# Nanobody design review: a Glycomyces heavy-metal-associated domain

The target is a heavy-metal-associated domain-containing protein from Glycomyces.

Target sequence, possibly one domain of the protein: MIVVDYSLVAFRLTALDAGTCAHCVARLRERLLGVVGVMNVDVTPARGQVHVLVDALHVAESVADELWEAGWERTPECSGPPAMAG

Starting nanobody, numbered sequentially along the chain: QVQLQESGGGLVQAGGSLRLSCAASGSTSRYLTMGWYRQAPGKEREFVAGILSSGSAFYADSVKGRFTISRDNAKNTVYLQMNSLKPEDTAVYYCAVGYWVNLGGGGSDEEFVAYWGQGTQVTVSS

Predicted complex (target, then binder):
């Protein structure tokens, strides 16, 4: 069996909760998808969690750095237009 | 397959210190995080501290500044130095390995824990 070395990693963020607006959630997802080695991102604001699929474990450390640089471990800026129904 | 064995728990006076150890059998290189959770009587198990293979450490807010996690990769062992202990630190402490990073707040990431230790009791008397 060929095992693809993808790992699903959970990040819990203090500033992420059910009140986080859809624009901020979308920006977070897009930002993390821009990290080399990130294959997929699933944001669950109600649980304060982001699930990130990475192609190598060291990518998870880069994701942590990105979240720190963006201030998500503390207080994100949550401003932007209301989400539009697709 | 990984088996985790905790040691170092016990009874200590408030203000005292304890050092927990967790030795892993089997390879831990497939896992992002080793760390510690705790469960006090009547409460849900909660995150305490974690450390990545790089040495990057993260802590629950309730223990920041008092607890220090460290890792010896050659021994597949993680340590939790607990200083300035308080009665509310009384709990069963569990070693854990898996795929979680907690960047603040309390709570649990148990669904991303792959293996648990059996737990070691820490009791802090006033």
């Amino acid at each position: 069996m060929i095992v693809v070395d993808y790992s699903l990693v959970a990040f819990r963020l203090t500033a992420l909760d059910a009140g986080t607006c859809a624009h901020c959630v979308a920006r977070l997802r897009e930002r993390l998808l821009g990290v080399v080695g990130v294959m997929n991102v699933d944001v669950t604001p109600a649980r304060g969690q982001v699930h990130v699929l990475v192609d190598a474990l060291h990518v998870a450390e880069s994701v942590a750095d990105e979240l720190w640089e963006a201030g998500w471990e503390r207080t994100p800026e949550c401003s932007g237009p209301p989400a539009m129904a697709g | 397959q990984v088996q985790l064995q905790e040691s170092g728990g016990g009874l200590v006076q408030a203000g005292g210190s304890l050092r927990l150890s967790c030795a892993a059998s089997g390879s831990t290189s497939r896992y992002l995080t080793m760390g510690w959770y705790r469960q006090a009587p009547g409460k849900e198990r909660e995150f305490v501290a974690g450390i990545l293979s790089s040495g990057s450490a993260f802590y629950a807010d309730s223990v920041k500044g008092r607890f220090t996690i460290s890792r010896d990769n050659a021994k597949n062992t993680v340590y939790l130095q607990m200083n300035s202990l308080k009665p509310e630190d009384t709990a069963v402490y569990y070693c854990a390995v898996g795929y979680w990073v907690n960047l603040g707040g309390g709570g649990s990431d148990e669904e991303f824990v792959a293996y648990w230790g059996q737990g070691t009791q820490v009791t802090v008397s006033s």

All structures and binding changes here are computed predictions, not laboratory measurements.

## Asp109 to Ala, Glu111 to Leu

Both swaps fall in the binder's CDR3. Asp109 forms a salt bridge with target Arg12 and a hydrogen bond with Gln49, while Glu111 pairs with target Arg47. Against the starting design, the first incumbent, the predicted outcome is a large loss. The model cannot place this variant reliably. Removing two acids that face arginines is a plausible cause, though their shares cannot be separated.

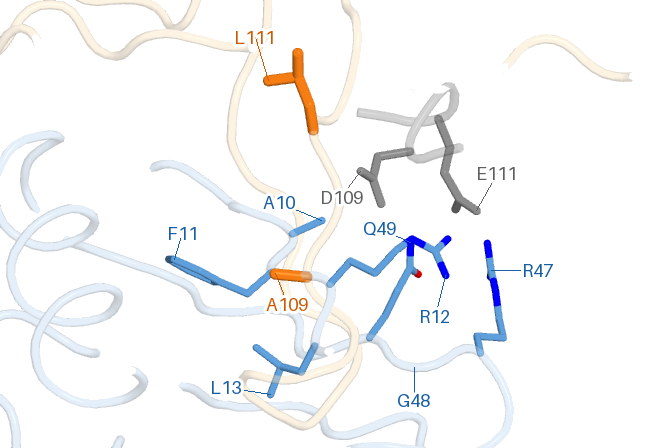
Asp109 to Ala and Glu111 to Leu near target Arg12, Arg47 and Gln49, with old side chains gray, new ones orange and target residues blue. Dashes in these pictures mark polar contacts in a single prediction; the discussion ignores those that don't recur across predictions.

## Leu32 to Val, Gly106 to Ile

Leu32, in CDR1, rests against target Val9 and Ala60, and Gly106, in CDR3, grazes target Arg12. With these swaps, predicted affinity drops sharply. No dependable binding geometry emerges. Valine may be too short for the hydrophobic patch, or isoleucine may restrict a loop that needs glycine's flexibility.

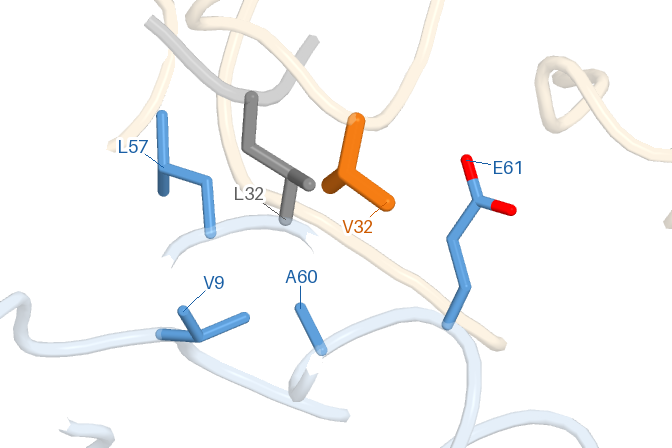
Leu32 to Val beside target Val9, Leu57, Ala60 and Glu61.

## Arg30 to Lys, Ser54 to Thr

Arg30, in CDR1, only brushes target Leu57, while Ser54, in CDR2, hydrogen-bonds to target Glu61. In the model, this variant looks like neither a better nor a worse binder, and the incumbent stays. Lys30 remains peripheral, and Thr54 packs against Glu61 in place of the hydrogen bond. Binder Leu52 loses contact with target Glu61, as does Tyr99 with target Ser7, suggesting some tolerance at these spots.

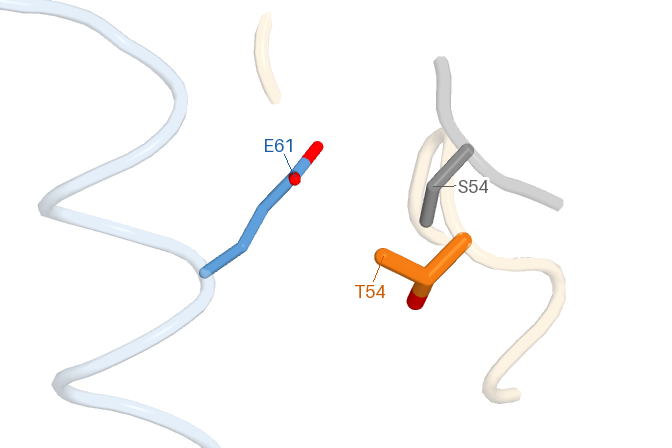
Ser54 to Thr beside target Glu61.

## Tyr31 to Trp, Ser54 to Gly

Tyr31, in CDR1, makes glancing contact with target Leu57, and Ser54 supplies the hydrogen bond to target Glu61. When the pair is modeled, the complex is strongly destabilized. Its arrangement becomes uncertain. Glycine leaves no side chain to meet Glu61 by either bonding or packing, but the larger ring at 31 could equally be responsible.

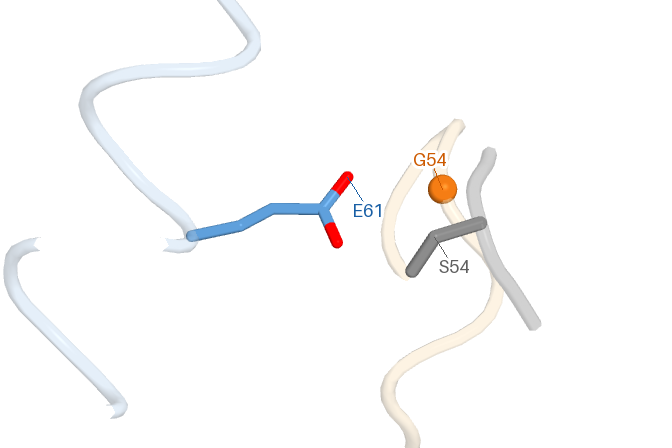
Ser54 to Gly beside target Glu61.

## Asp109 to Gln

This lone swap replaces the acid that holds target Arg12 and Gln49. The predicted outcome, relative to the incumbent, is a heavy loss. The binder has no well-defined placement. Glutamine can still hydrogen-bond, but it is longer and neutral, and it apparently offers nothing that makes up for the salt bridge.

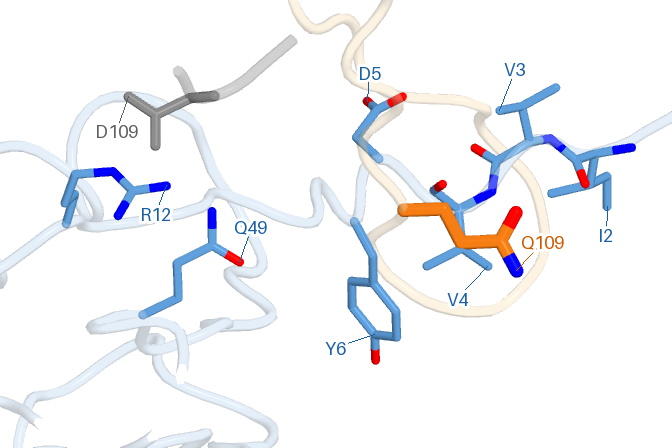
Asp109 to Gln, superposed on the earlier pose, with target Arg12, Gln49 and Ile2 through Tyr6.

## Val101 to Gly, Phe112 to Leu

In CDR3, Val101 makes backbone-to-backbone hydrogen bonds with target Ala10 and Arg12 and packs against Phe11. Phe112 covers target Leu8, Val9, Ala10 and His51. Under these swaps, computed affinity falls steeply. The model settles on no clear complex. Both swaps take nonpolar surface away from the same target strand, and glycine may also loosen the backbone pairing.

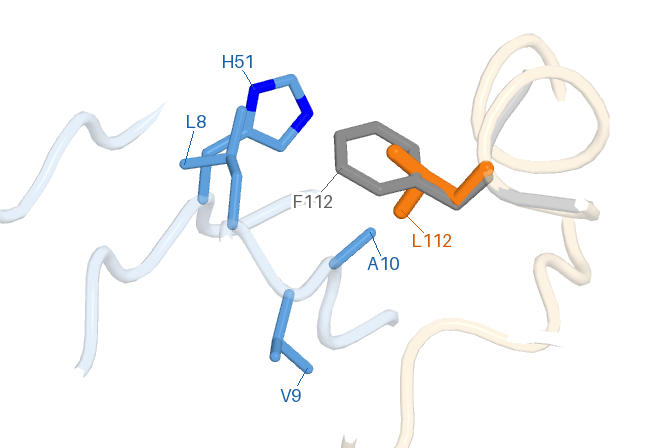
Phe112 to Leu near target Leu8, Val9, Ala10 and His51.

## Leu103 to Glu

Leu103, in CDR3, pairs its backbone with target Arg12 and lays its side chain against Leu13 and Leu67. The variant looks like a much worse binder than the incumbent in the prediction. It cannot be positioned with confidence. The likely problem is a charge between two leucines, where a carboxylate would shed water without gaining a partner.

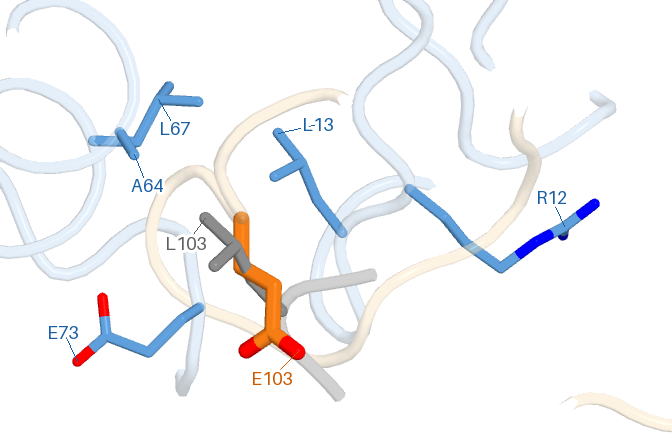
Leu103 to Glu near target Arg12, Leu13, Leu67 and Glu73.

## Arg30 to Asn, Ser53 to Arg

Arg30 skims target Leu57, and Ser53, in CDR2, just reaches target Glu61. With both swaps modeled, the complex is stabilized, and this variant becomes the incumbent. Asn30 stays marginal, while Arg53 packs against Leu57 and makes a backbone hydrogen bond to Glu61. Binder Phe58 and Leu103 also pick up target Trp68. The contacts point toward arginine's long side chain, although the swaps are not tested separately and no salt bridge appears.

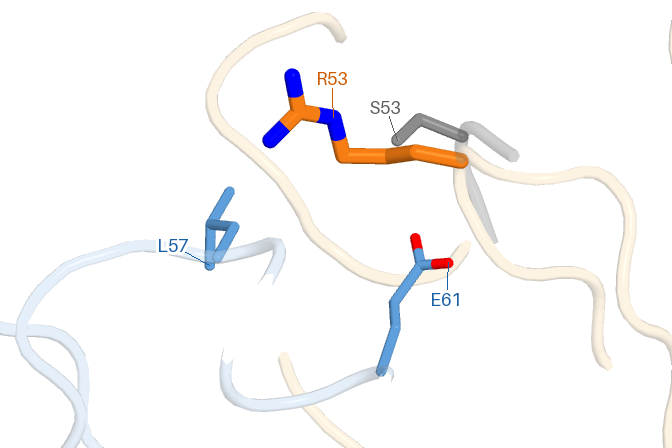
Ser53 to Arg beside target Leu57 and Glu61.

## Tyr31 to Asp, Val101 to Ile

Tyr31 lies at the fringe of target Leu57, while Val101 pairs with the target strand and contacts Phe11. Against the new incumbent, the computed result is a large loss. No reliable pose is found. Isoleucine adds only one carbon, so either the space at 101 is tight or replacing the ring at 31 with a charge is costly.

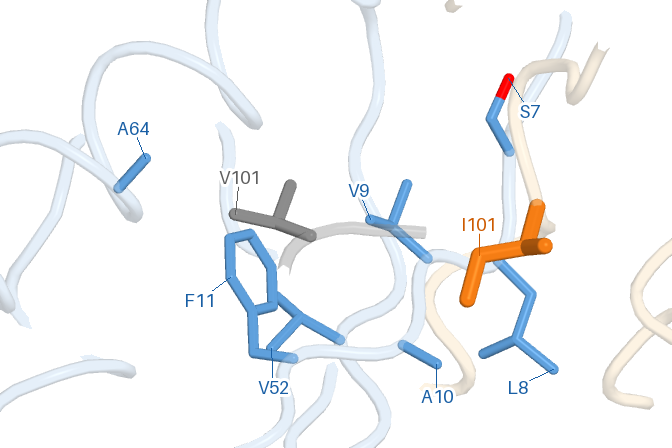
Val101 to Ile near target Val9, Ala10, Phe11 and Ala64.

## Tyr99 to Thr, Val101 to Thr

Tyr99, in CDR3, packs against target Ser7, Val9 and Leu57 and pairs its backbone with Ala10. Val101 continues that pairing beside target Phe11. With two threonines, predicted affinity moves far downward. The binding mode is unresolved. Threonine suits strands, but these swaps remove a large ring and put a hydroxyl next to Phe11, probably weakening the nonpolar packing.

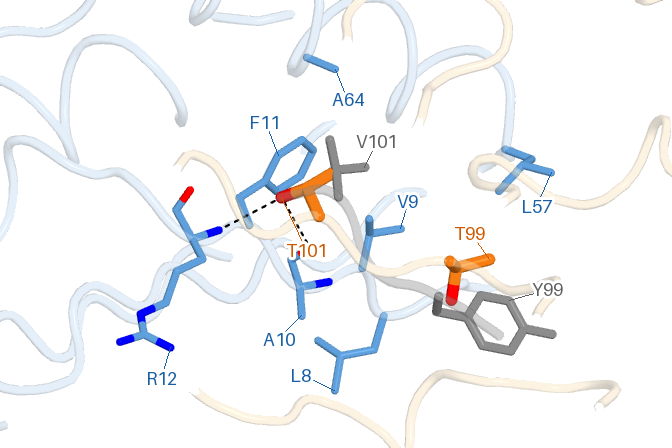
Tyr99 to Thr and Val101 to Thr near target Val9, Ala10, Phe11 and Leu57.

## Arg53 to Asn

Arg53 lies against target Leu57, with a backbone hydrogen bond to Glu61. The asparagine variant is predicted to be a far worse binder than the incumbent. Asn53 keeps no consistent target contact, the binder shifts, and its Leu103 leaves target Trp68. Arginine's reach probably helps seat CDR2 in this design.

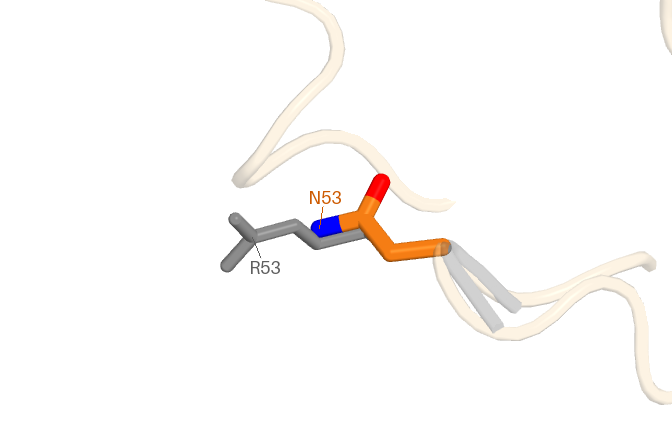
Arg53 to Asn, with the old binder superposed on the new pose and no target residue near enough to draw.

## Ser56 to Phe

Ser56, in CDR2, makes only faint contact with target Trp68. When phenylalanine is modeled there, the complex is stabilized. The variant takes over as incumbent, carrying Asn30 and Arg53 with it. Phe56 packs against target Ala64 and Trp68, while binder Phe58 and Leu103 give up their Trp68 contacts and Gly106 gains a backbone hydrogen bond to target Arg12. The ring probably covers a nonpolar helix face that serine leaves open.

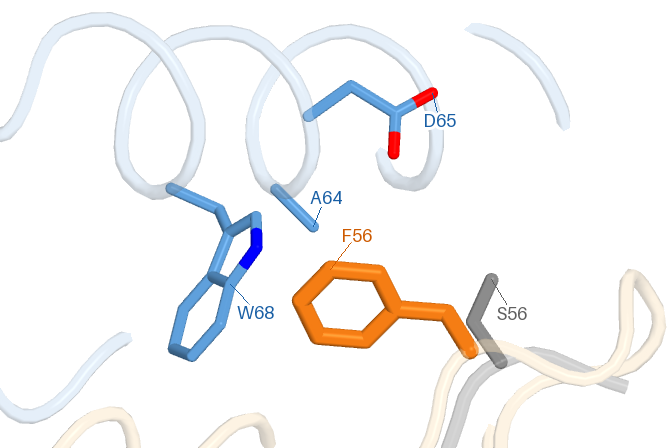
Ser56 to Phe beside target Ala64, Asp65 and Trp68.

## Asp109 to Gly

Asp109 still engages target Arg12 and Gln49 in this incumbent. The predicted outcome of removing its side chain is a severe loss. Gly109 scarcely meets Arg12, and binder Ser108 loses its backbone hydrogen bond to that arginine. Glycine offers neither charge nor packing surface, which likely leaves this part of the loop poorly anchored.

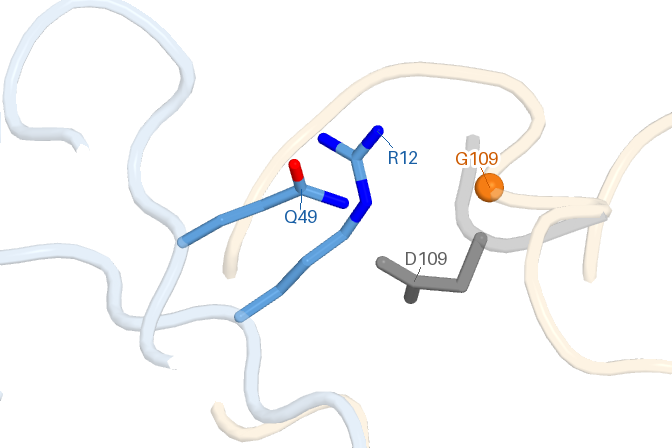
Asp109 to Gly beside target Arg12 and Gln49.

## Val101 to Phe, Gly105 to Trp

Val101 sits on the target strand against Phe11, and Gly105, in CDR3, lightly touches target Arg12 and Thr14. Under these swaps, modeled affinity declines sharply. The model offers no trustworthy placement. Either large ring could crowd a stretch where the two backbones need to lie close.

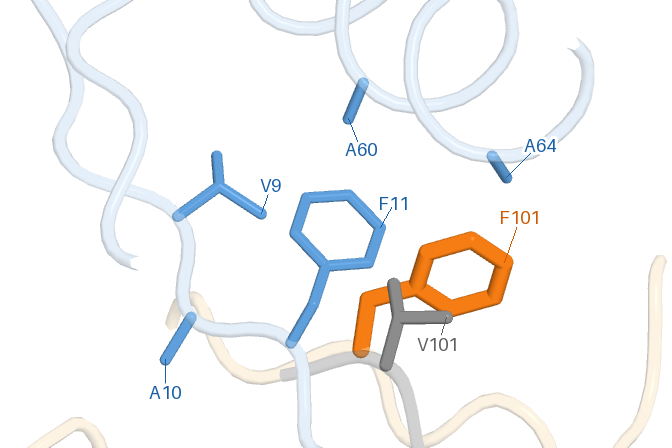
Val101 to Phe near target Val9, Phe11, Ala60 and Ala64.

## Val101 to Tyr, Gly106 to Ser

Val101 bonds to the backbone of target Ala10 and Arg12, and Gly106 now has its own backbone bond to Arg12. This variant looks, by prediction, like a much poorer binder than the incumbent. Its position on the target is uncertain. Tyrosine may be too large beside target Phe11, or serine may disfavor the turn that glycine allows.

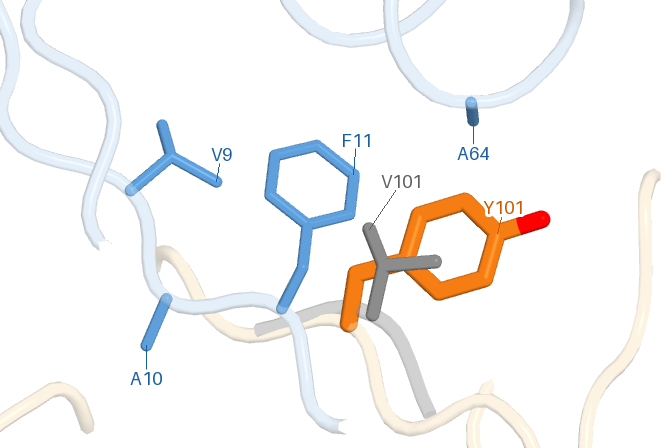
Val101 to Tyr near target Val9, Ala10, Phe11 and Ala64.

## Leu103 to Phe, Asp109 to Tyr

Leu103 contacts target Leu13 and Leu67, with backbone bonds to Arg12 and, in this incumbent, Thr14. Asp109 holds target Arg12 and Gln49. With both rings modeled, the complex is about as stable as before, so the incumbent remains.

Phe103 keeps the Arg12 bond and both leucine contacts, drops the Thr14 bond, and reaches target Trp68 and Glu73. Tyr109 packs against Arg12 and Gln49. Binder Tyr99 loses target Ser7, and Ser108 loses its bond to target Arg12. The salt bridge thus appears replaceable here: tyrosine's broad face may substitute for it, or Phe103 may offset its loss.

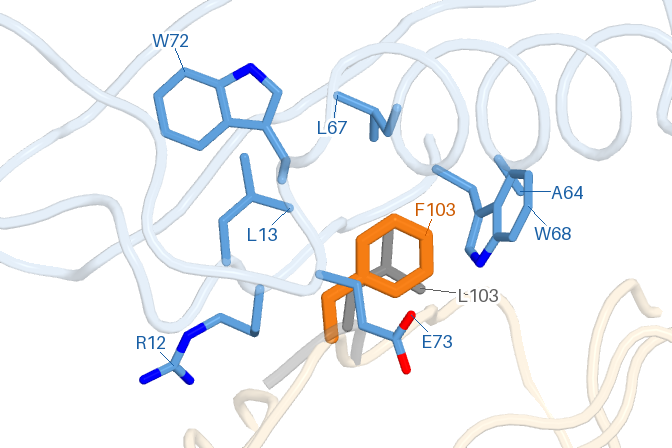
Leu103 to Phe among target Leu13, Leu67, Trp68 and Glu73.

## Tyr99 to Ile, Phe112 to Ala

Tyr99 spans target Ser7, Val9 and Leu57, while Phe112 covers target Leu8 through Ala10 and His51. The computed outcome against the incumbent is a major loss. No convincing complex forms in the model. Removing both rings probably uncovers too much of the strand around Val9.

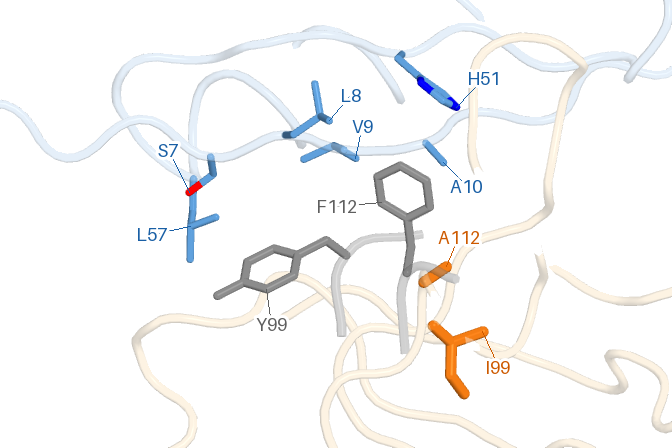
Tyr99 to Ile and Phe112 to Ala near target Ser7, Val9, His51 and Leu57.

## Tyr99 to Thr

This swap alone removes the ring that lies on target Ser7, Val9 and Leu57. Predicted affinity moves sharply downward. Thr99 retains the backbone pairing with target Ala10 and adds a hydrogen bond to the Leu8 backbone, but the ring's packing is gone. Binder Phe112 also loses target Val9, while Leu32 gains target Glu61. The extra hydrogen bond seems a poor trade for broad packing.

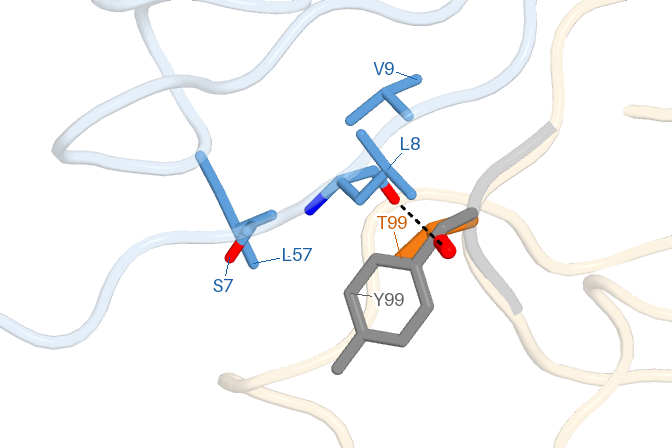
Tyr99 to Thr beside target Ser7, Leu8, Val9 and Leu57.

## Trp100 to Val, Gly104 to Leu

In CDR3, Trp100 just brushes target Ala10, and Gly104 skirts target Arg12, Leu13 and Thr14. The variant is predicted to bind far worse than the incumbent. The model cannot locate it with confidence. Such light contacts do not explain the result; either residue may instead support the loop's shape.

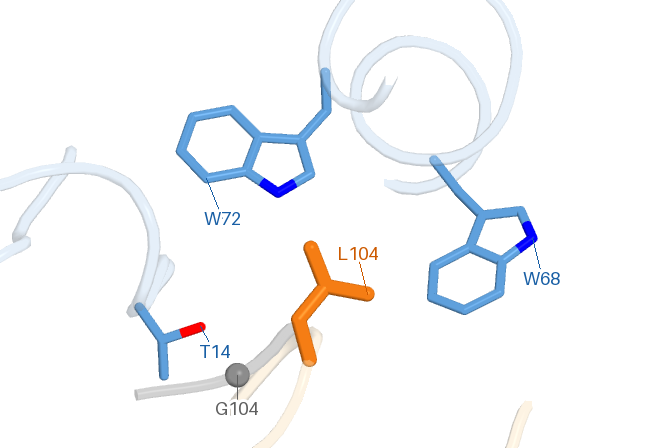
Gly104 to Leu near target Thr14, Trp68 and Trp72.

## The final design and what this target favors

The best design carries Arg30 to Asn, Ser53 to Arg and Ser56 to Phe. It is predicted to bind better than the starting nanobody, with a confidently modeled interface.

Final sequence: QVQLQESGGGLVQAGGSLRLSCAASGSTSNYLTMGWYRQAPGKEREFVAGILRSGFAFYADSVKGRFTISRDNAKNTVYLQMNSLKPEDTAVYYCAVGYWVNLGGGGSDEEFVAYWGQGTQVTVSS

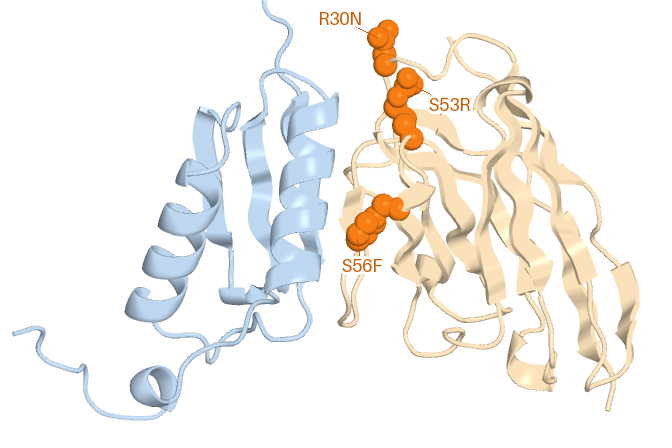
The final complex, with the target pale blue, the binder pale orange and side chains that differ from the start as orange spheres.

The predictions favor a CDR3 that pairs its backbone with target Ala10 and Arg12 through positions 99, 101 and 103. They prefer a large ring at 99 over threonine, and a nonpolar side chain at 103, against target Leu13 and Leu67, over an acid. Val101, Phe112 and Leu32 complete the packing and are safest retained, though every loss involving them includes a second swap. The same caution applies to Tyr31, Trp100 and the glycines at 104 to 106.

At target Arg12 and Gln49, the models favor Asp109 over glutamine or glycine, while tyrosine breaks even in the company of Phe103. Glu111 pairs with target Arg47 but is never tested alone.

On the target's helical face, the predictions favor Arg53 over asparagine near Glu61, with serine or threonine tolerated at 54. The clearest single predicted gain comes from an aromatic side chain at 56, against target Ala64 and Trp68. Overall, they favor extending CDR2 packing along this helix, and they disfavor stripping rings from the target strand or adding bulk to CDR3's glycine turn.